# Antibody substitutions against a PepSY domain-containing protein

The target is a PepSY domain-containing protein from Burkholderiaceae, and the sequence shown may be one domain of it. The site lies mostly on β-strands and mixes charged, polar and aromatic side chains.

Target sequence: MKTMNVRLAAAVALIALPFAAHATGSCTTEPKTKWMQDKEVSSQLEKQGYQVKRVKTEGSCYEVYALDKKGNHHEMVVNPVDGKPVSEEVNE

Starting antibody Fv: VH: EVQLVQSGAEVKKPGSSVKVSCKASGGTLSTYIISWVRQAPGQGLEWMGGIIPVFDMINYAQKFQGRVTITADESTSTAYMELSSLRSEDTAVYYCARQVLFMSKTGDSWGQGTLVTVSS VL: NFMLTQPHSVSESPGKTVTISCTRSSGSIRKKYMYWYQQRPGSAPTTVIYRGSNRPSGVPDRFSGSIDSSSNSASLTISGLKTEDEADYYCQSVEKKKLYLVFGGGTKLTVL

Backbone model:
């Protein structure tokens, strides 16, 4: 007697999107309703001794422009959910 | 998408000054390097100076120190370059350029250029 | 102070690949400080590479940028050359410690 035919129908393979590499990695997948406000991010960094000059949204990240206590220029990529830097460039 | 629109061509006499404007539409100047770059006829690109408005950071190339003044008005998203004590060698096309800072992902753009002719 | 040196001209046939060099005279070249601009005759420059290897939106992926630390140089590589690629190309460096920009002398690309 025939063995039971268990043939899974091949699912249509996901077509890889033709988009070139996304720019750098994302900071979060959380919706913007879960993000800290600009002022909250600024206050958190200011408690650490930064002078925040600007907070700007870029994709799922904040870009923060600040001075440290020595007057060095900091560009930070910040996770908007927790306000923590995920990467940073210091321009003396 | 940001466009940088510069003021129109100017004809100047030696010893006078010129002030060229550069207005960003659809974006800001604040968090970028805003450079002024000139190109004399048949020549390459020459950096004159720049400003990073968010940091109040301004610098000029040594060659232009004392003759050039670069400012930005963030309320109108407009940068300015003023060049004084003009001479015939200052005849060139003057460009403004908006360049991303080191962590920024997008935003480079060039103005259309402003021809400044200095003739006696 | 330093200079950026480019060949005066390069040429290559349509469909081929060209590489334009940009050598820094002193101090170590750093990828994230390097930029490349294209300028067609009578037109403003446009950015084709920023921070060493990134392409602005609208720049085809046949344009690529790289760094060679051993020769202290940056390179712009254009594959699949098209006649529309005929232009002047400038490298440019920005200095981290203060706002200071240096352009290379430019390279005229001819597509024969």

Binder residues carry H: for the heavy chain or L: for the light chain, and target residues have no prefix. Numbering is sequential along each chain. Every structure and outcome here is computed, and none is measured.

## H:Ser104Asn

H:Ser104, in CDR-H3, just grazes Glu63, Tyr65 and Glu75. What happens when it becomes asparagine?

The variant underperforms the starting design in silico by a wide margin. No reliable pose emerges, so the cause is uncertain, but the larger amide may not fit where serine does.

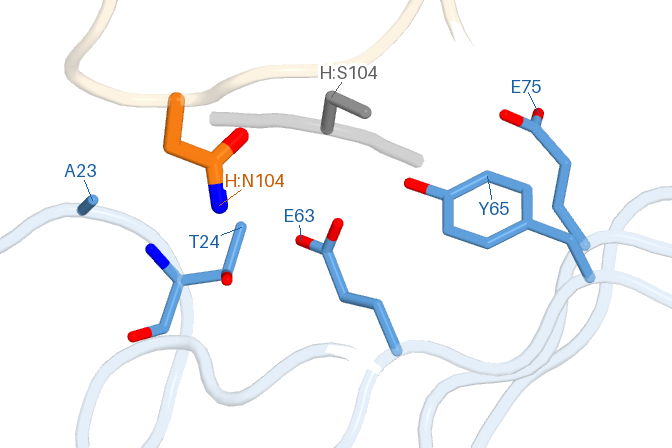
H:Ser104Asn on the earlier pose near Glu63, Tyr65 and Glu75, with the old side chain gray, the new one orange and target residues blue. Dashes in these pictures mark polar contacts in a single prediction; the discussion ignores those that don't recur across predictions.

## H:Ser30Lys

In CDR-H1, H:Ser30 hydrogen-bonds to Arg54. How does lysine fare in its place?

It badly underperforms in silico, and the starting design remains the running best. The complex cannot be modelled with confidence. Repulsion between lysine and the positive Arg54 is a plausible cause.

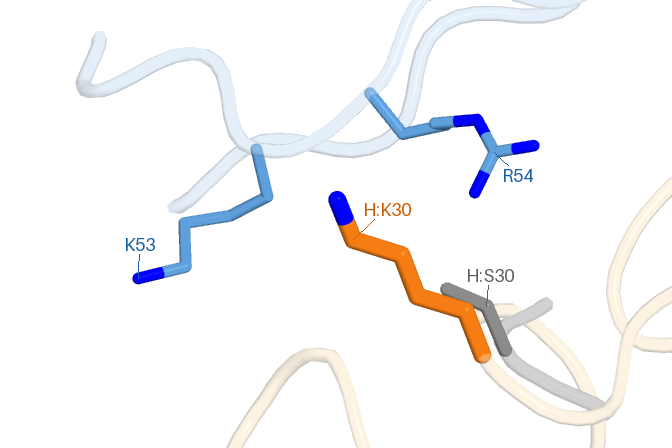
H:Ser30Lys on the earlier pose, with Lys53 and Arg54.

## L:Lys31Asp

L:Lys31, in CDR-L1, makes no lasting contact with the target. What does reversing its charge do?

Aspartate outperforms lysine in silico and is carried forward. It also lacks a steady contact, but the pose shifts. L:Arg51 replaces L:Lys32 as the salt-bridge partner of Glu89, H:Phe55 gains contact with Lys53, and H:Met103 leaves Ser87. The benefit seems indirect, perhaps from easing repulsion within a very basic loop.

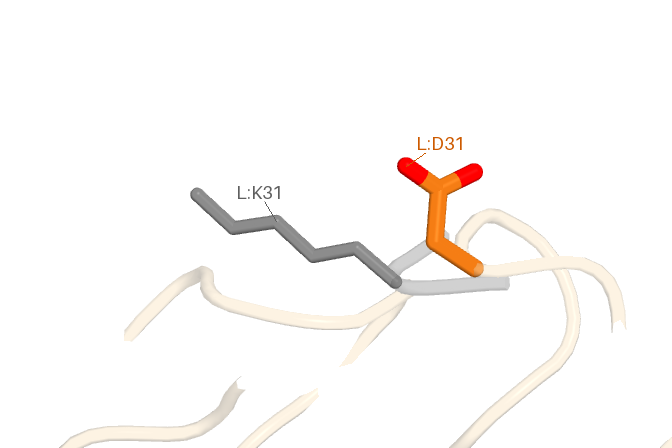
L:Lys31Asp, with no target residue near enough to draw.

## H:Ser30Ile

H:Ser30 still hydrogen-bonds to Arg54. How does isoleucine, which has no hydroxyl, compare?

The two perform about equally in silico, so serine stays. Isoleucine only brushes Arg54, which suggests that the hydrogen bond is dispensable and that lysine's trouble lies in its charge or length.

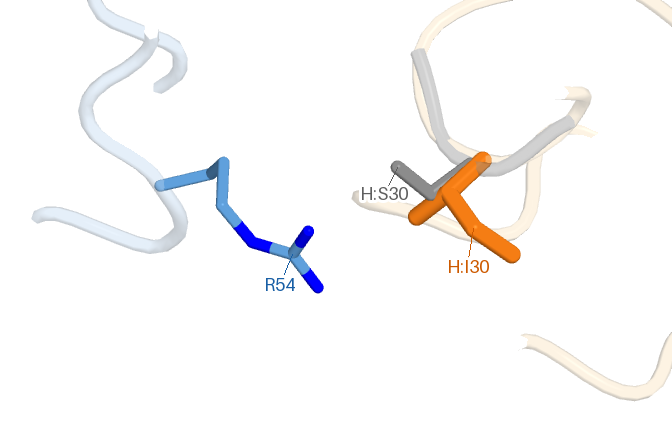
H:Ser30Ile beside Arg54.

## H:Leu101Arg

H:Leu101, in CDR-H3, rests against Tyr65. What follows from placing arginine here?

The variant is about level with the running best in silico and is not kept. Arginine lies against Glu75 and forms a salt bridge with it, a gain that may simply offset the lost contact with Tyr65.

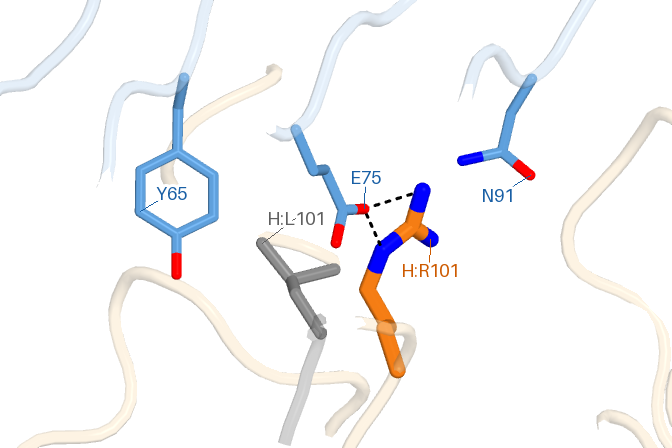
H:Leu101Arg with Tyr65, Glu75 and Asn91.

## L:Lys96Asn

In CDR-L3, L:Lys96 leans on Asn91. How does the shorter, neutral asparagine do?

It underperforms in silico, so lysine stays. Asparagine keeps the contact with Asn91 and even adds a hydrogen bond, so the contacts do not explain the decline.

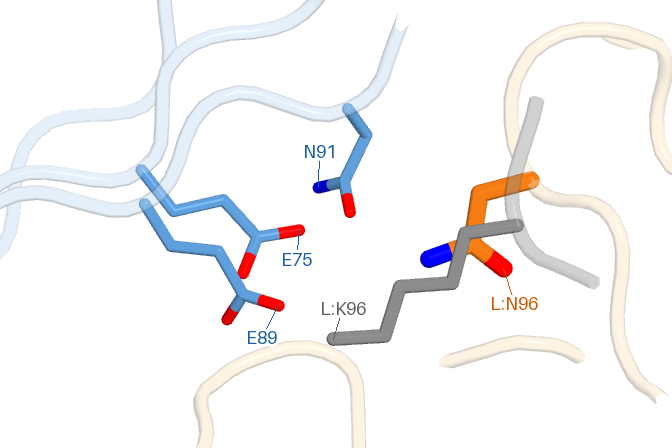
L:Lys96Asn with Glu75, Glu89 and Asn91.

## H:Met103Lys

In the running best, H:Met103 of CDR-H3 sits against Glu63. What is the effect of lysine, similarly long but charged?

This variant outperforms in silico and becomes the running best. H:Lys103 lies against Glu89 and makes a backbone hydrogen bond to it, while H:Lys105 gains a hydrogen bond to Tyr65. A positive side chain probably suits this acidic patch, although it shows no salt bridge of its own.

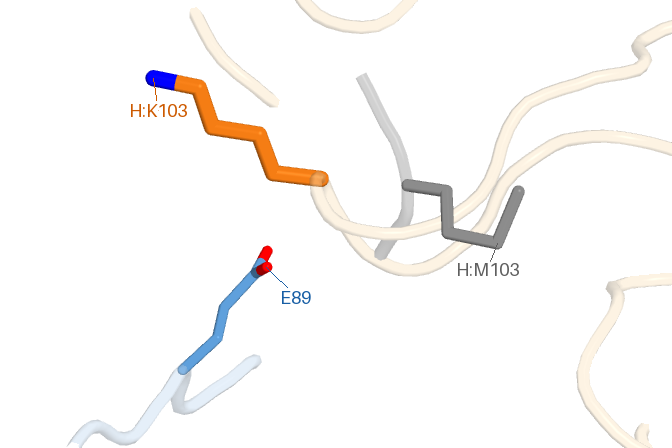
H:Met103Lys beside Glu89, with the old binder laid onto the new pose.

## H:Lys105Thr

H:Lys105, also in CDR-H3, now forms a salt bridge with Glu63 and a hydrogen bond to Tyr65. What if it becomes threonine?

The design underperforms heavily in silico and is set aside. Threonine holds no steady contact, presumably being too short to reach either partner. A new contact between H:Phe102 and His73 does not compensate.

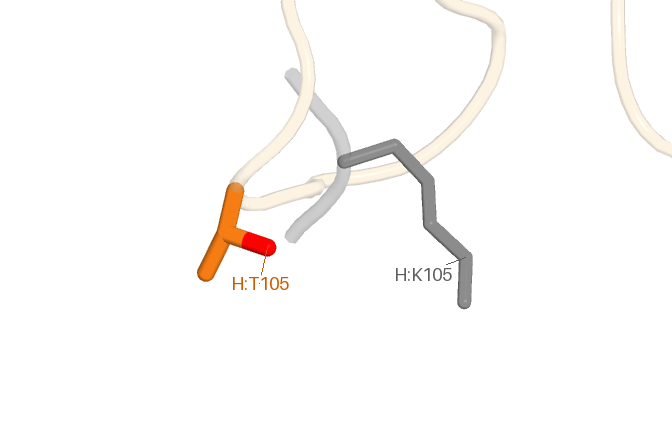
H:Lys105Thr, with the old binder laid onto the new pose and no target residue near enough to draw.

## H:Lys105Gln

With H:Lys105 still engaging Glu63 and Tyr65, how does the fairly long but uncharged glutamine compare?

Glutamine underperforms lysine in silico, though less severely than threonine does, and is not kept. It just reaches Tyr65, and H:Phe102 again picks up His73. Both reach and charge appear to count at this stage.

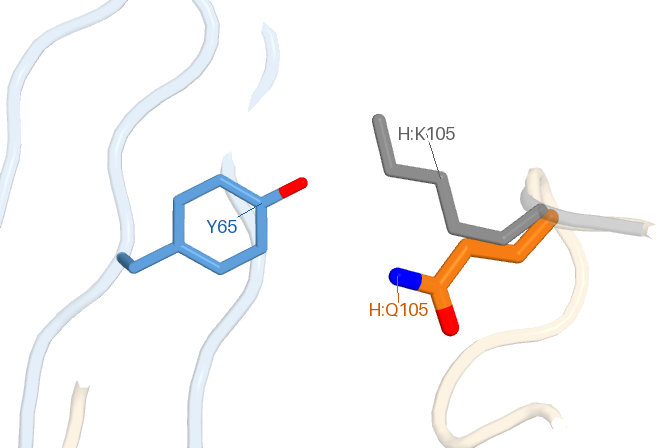
H:Lys105Gln beside Tyr65, with the old binder laid onto the new pose.

## H:Leu101Ser

In the current pose, H:Leu101 makes a backbone hydrogen bond to Asn91. What does shrinking it to serine do?

In silico, the variant underperforms the running best. Serine merely skims Glu75, and neighbouring H:Phe102 loses Tyr65, His74 and Asn91. A new salt bridge from H:Lys103 to Glu63 and a hydrogen bond from L:Tyr33 to Asn91 fail to make up the difference. A larger side chain may help hold the loop in place.

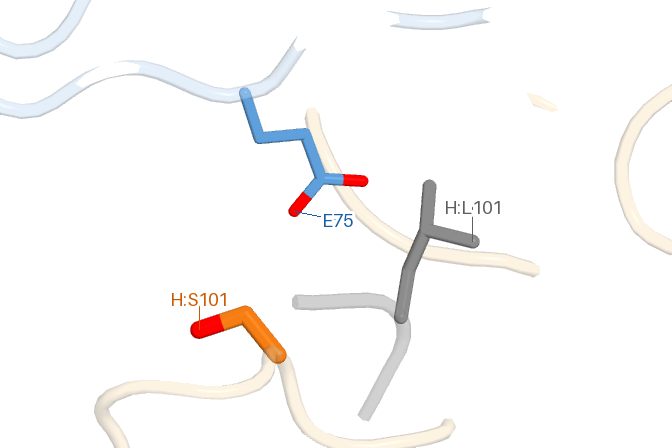
H:Leu101Ser beside Glu75, with the old binder laid onto the new pose.

## H:Thr31Lys

H:Thr31, in CDR-H1, lies against Tyr65. How does lysine fare here?

It outperforms threonine in silico and joins the running best. Lysine keeps the Tyr65 contact and adds a salt bridge with Glu75, the likely source of the gain.

Elsewhere, H:Pro53 gains a backbone hydrogen bond to Arg54, H:Asp56 moves its salt bridge from Lys53 to Arg54, and H:Leu101 meets His73. H:Ser104 loses a hydrogen bond to Glu75, and H:Lys105 loses its salt bridge with Glu63, so that pairing seems not to be essential.

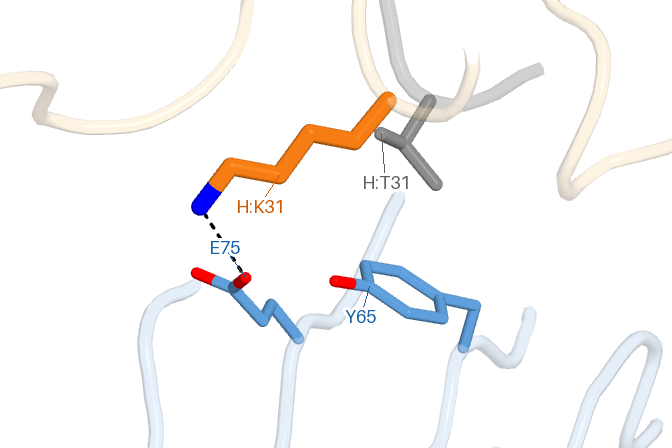
H:Thr31Lys with Tyr65 and Glu75.

## H:Phe55Ile

In CDR-H2, H:Phe55 nestles among Lys53, Tyr65, Ala66, Leu67 and His73. What happens with isoleucine, another hydrophobic residue?

The substitution underperforms in silico and is dropped. Of those partners, isoleucine keeps only Lys53 and His73. H:Leu101 also loses His73, though H:Val54 gains a backbone hydrogen bond to Arg54. The broad ring probably covers this patch better than a branched chain can.

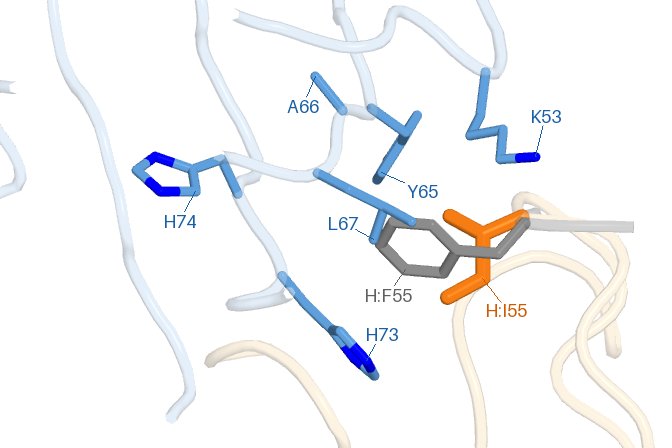
H:Phe55Ile with Lys53, Tyr65, Ala66, Leu67 and His73.

## H:Lys31Pro

H:Lys31 touches Tyr65 and pairs with Glu75. How does the rigid proline compare?

Proline underperforms in silico, so lysine stays. The Tyr65 contact survives, but the Glu75 salt bridge goes. H:Pro53 and H:Asp56 lose their bonds to Arg54, while earlier contacts return, including H:Ser30 with Arg54. This reversal supports a role for the charge, although proline may also constrain the backbone.

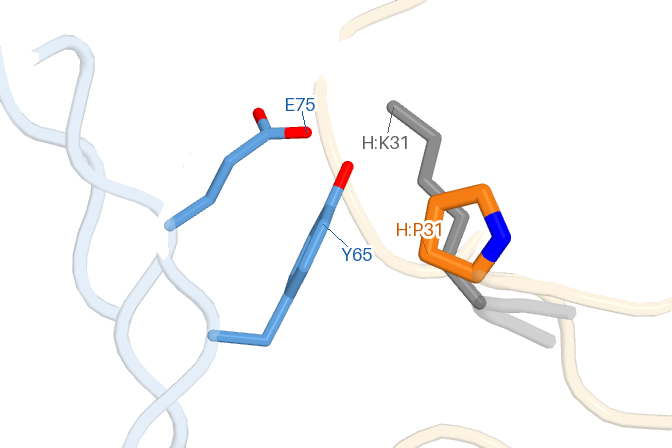
H:Lys31Pro with Tyr65 and Glu75.

## H:Phe102Asn

H:Phe102, in CDR-H3, contacts Tyr65, His73, His74, Glu75, Glu89 and Asn91. What does asparagine do among these largely polar neighbours?

It underperforms the running best in silico by a large margin. Asparagine touches and hydrogen-bonds to Glu89 alone. The hydrogen bonds from H:Leu101 and L:Lys96 to Asn91 disappear, as does the one from H:Lys103 to Glu89. The ring appears to anchor the surrounding interface.

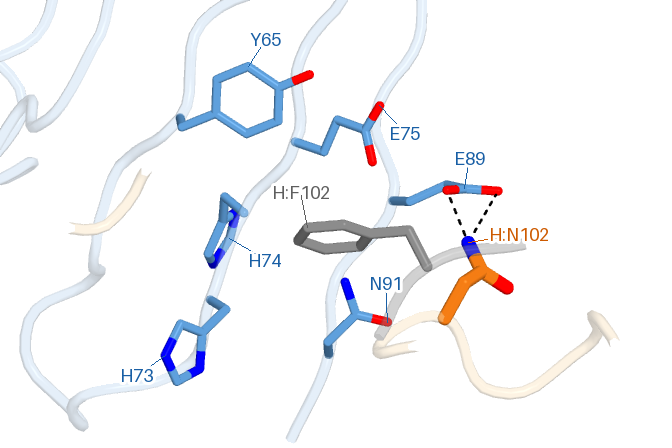
H:Phe102Asn with Tyr65, His73, His74, Glu75, Glu89 and Asn91.

## H:Leu101Gln

H:Leu101 now touches His73 and Asn91, with a backbone hydrogen bond to the latter. What comes of a change to glutamine?

Performance in silico is essentially unchanged, and leucine stays. Glutamine keeps the backbone bond and hydrogen-bonds to His73. L:Arg51 also pairs with Glu89, and L:Lys96 gains a backbone hydrogen bond to His73. Together with the arginine and serine steps, this suggests that size matters more than polarity here.

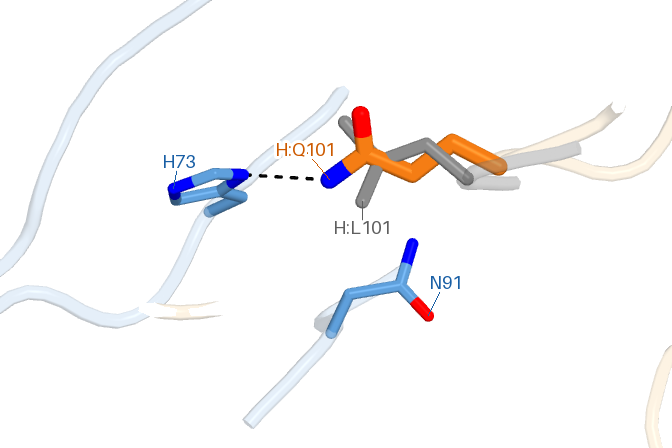
H:Leu101Gln with His73 and Asn91.

## L:Lys96Ile

L:Lys96 now both rests on Asn91 and hydrogen-bonds to it. How does the nonpolar isoleucine fare?

The variant outperforms the running best in silico and replaces it. Isoleucine only grazes His73 and Glu92, while L:Arg51 gains a hydrogen bond to Asn91. H:Leu101 loses His73, and H:Phe102 loses Asn91. These contacts do not clearly explain the gain, but as with asparagine, bonding to Asn91 from this position seems a poor guide to the outcome.

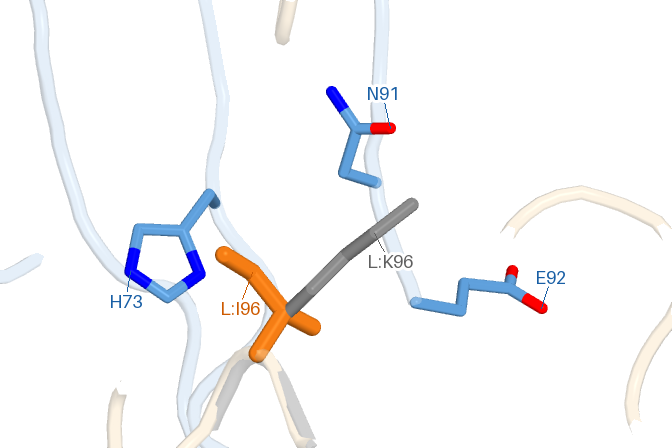
L:Lys96Ile with His73, Asn91 and Glu92.

## The design with L:Lys31Asp, H:Met103Lys, H:Thr31Lys and L:Lys96Ile

The best design of the series carries these four substitutions. It far outperforms the starting design in silico, and its interface is predicted with confidence.

Final Fv: VH: EVQLVQSGAEVKKPGSSVKVSCKASGGTLSKYIISWVRQAPGQGLEWMGGIIPVFDMINYAQKFQGRVTITADESTSTAYMELSSLRSEDTAVYYCARQVLFKSKTGDSWGQGTLVTVSS VL: NFMLTQPHSVSESPGKTVTISCTRSSGSIRDKYMYWYQQRPGSAPTTVIYRGSNRPSGVPDRFSGSIDSSSNSASLTISGLKTEDEADYYCQSVEIKKLYLVFGGGTKLTVL

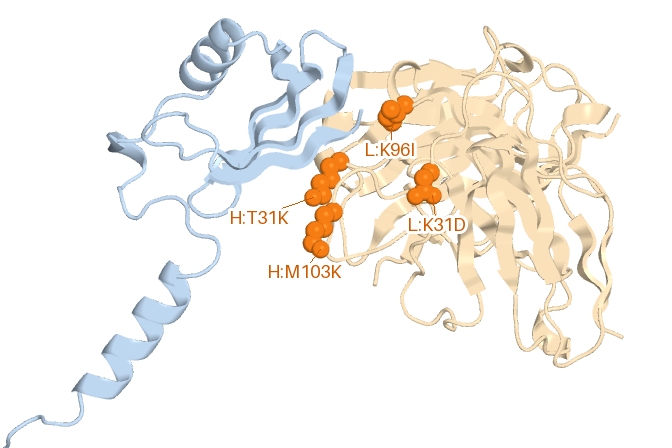
The whole final complex, with the target pale blue, the binder pale orange and side chains that differ from the start as orange spheres.

## What this target wants from a binder

The predictions favor two aromatic anchors: H:Phe55 on the patch around Tyr65, Leu67 and His73, and H:Phe102 spanning Tyr65, His73 to Glu75, and Glu89. Around them, they favor long, positive side chains near the target's glutamates, namely H:Lys31, H:Lys103 and H:Lys105. The basic Arg54 is met by the acidic H:Asp56 and the framework residue H:Glu74.

H:101 accepts leucine, glutamine or arginine. In the light chain, aspartate at L:31 and isoleucine at L:96 are preferred to lysine, probably for indirect reasons.

The predictions disfavor removing either aromatic ring, placing lysine at H:30 beside Arg54, enlarging H:Ser104 to asparagine, shrinking H:101 to serine, and putting shorter, neutral residues at H:31 or H:105. An added hydrogen bond or salt bridge does not by itself improve predicted binding.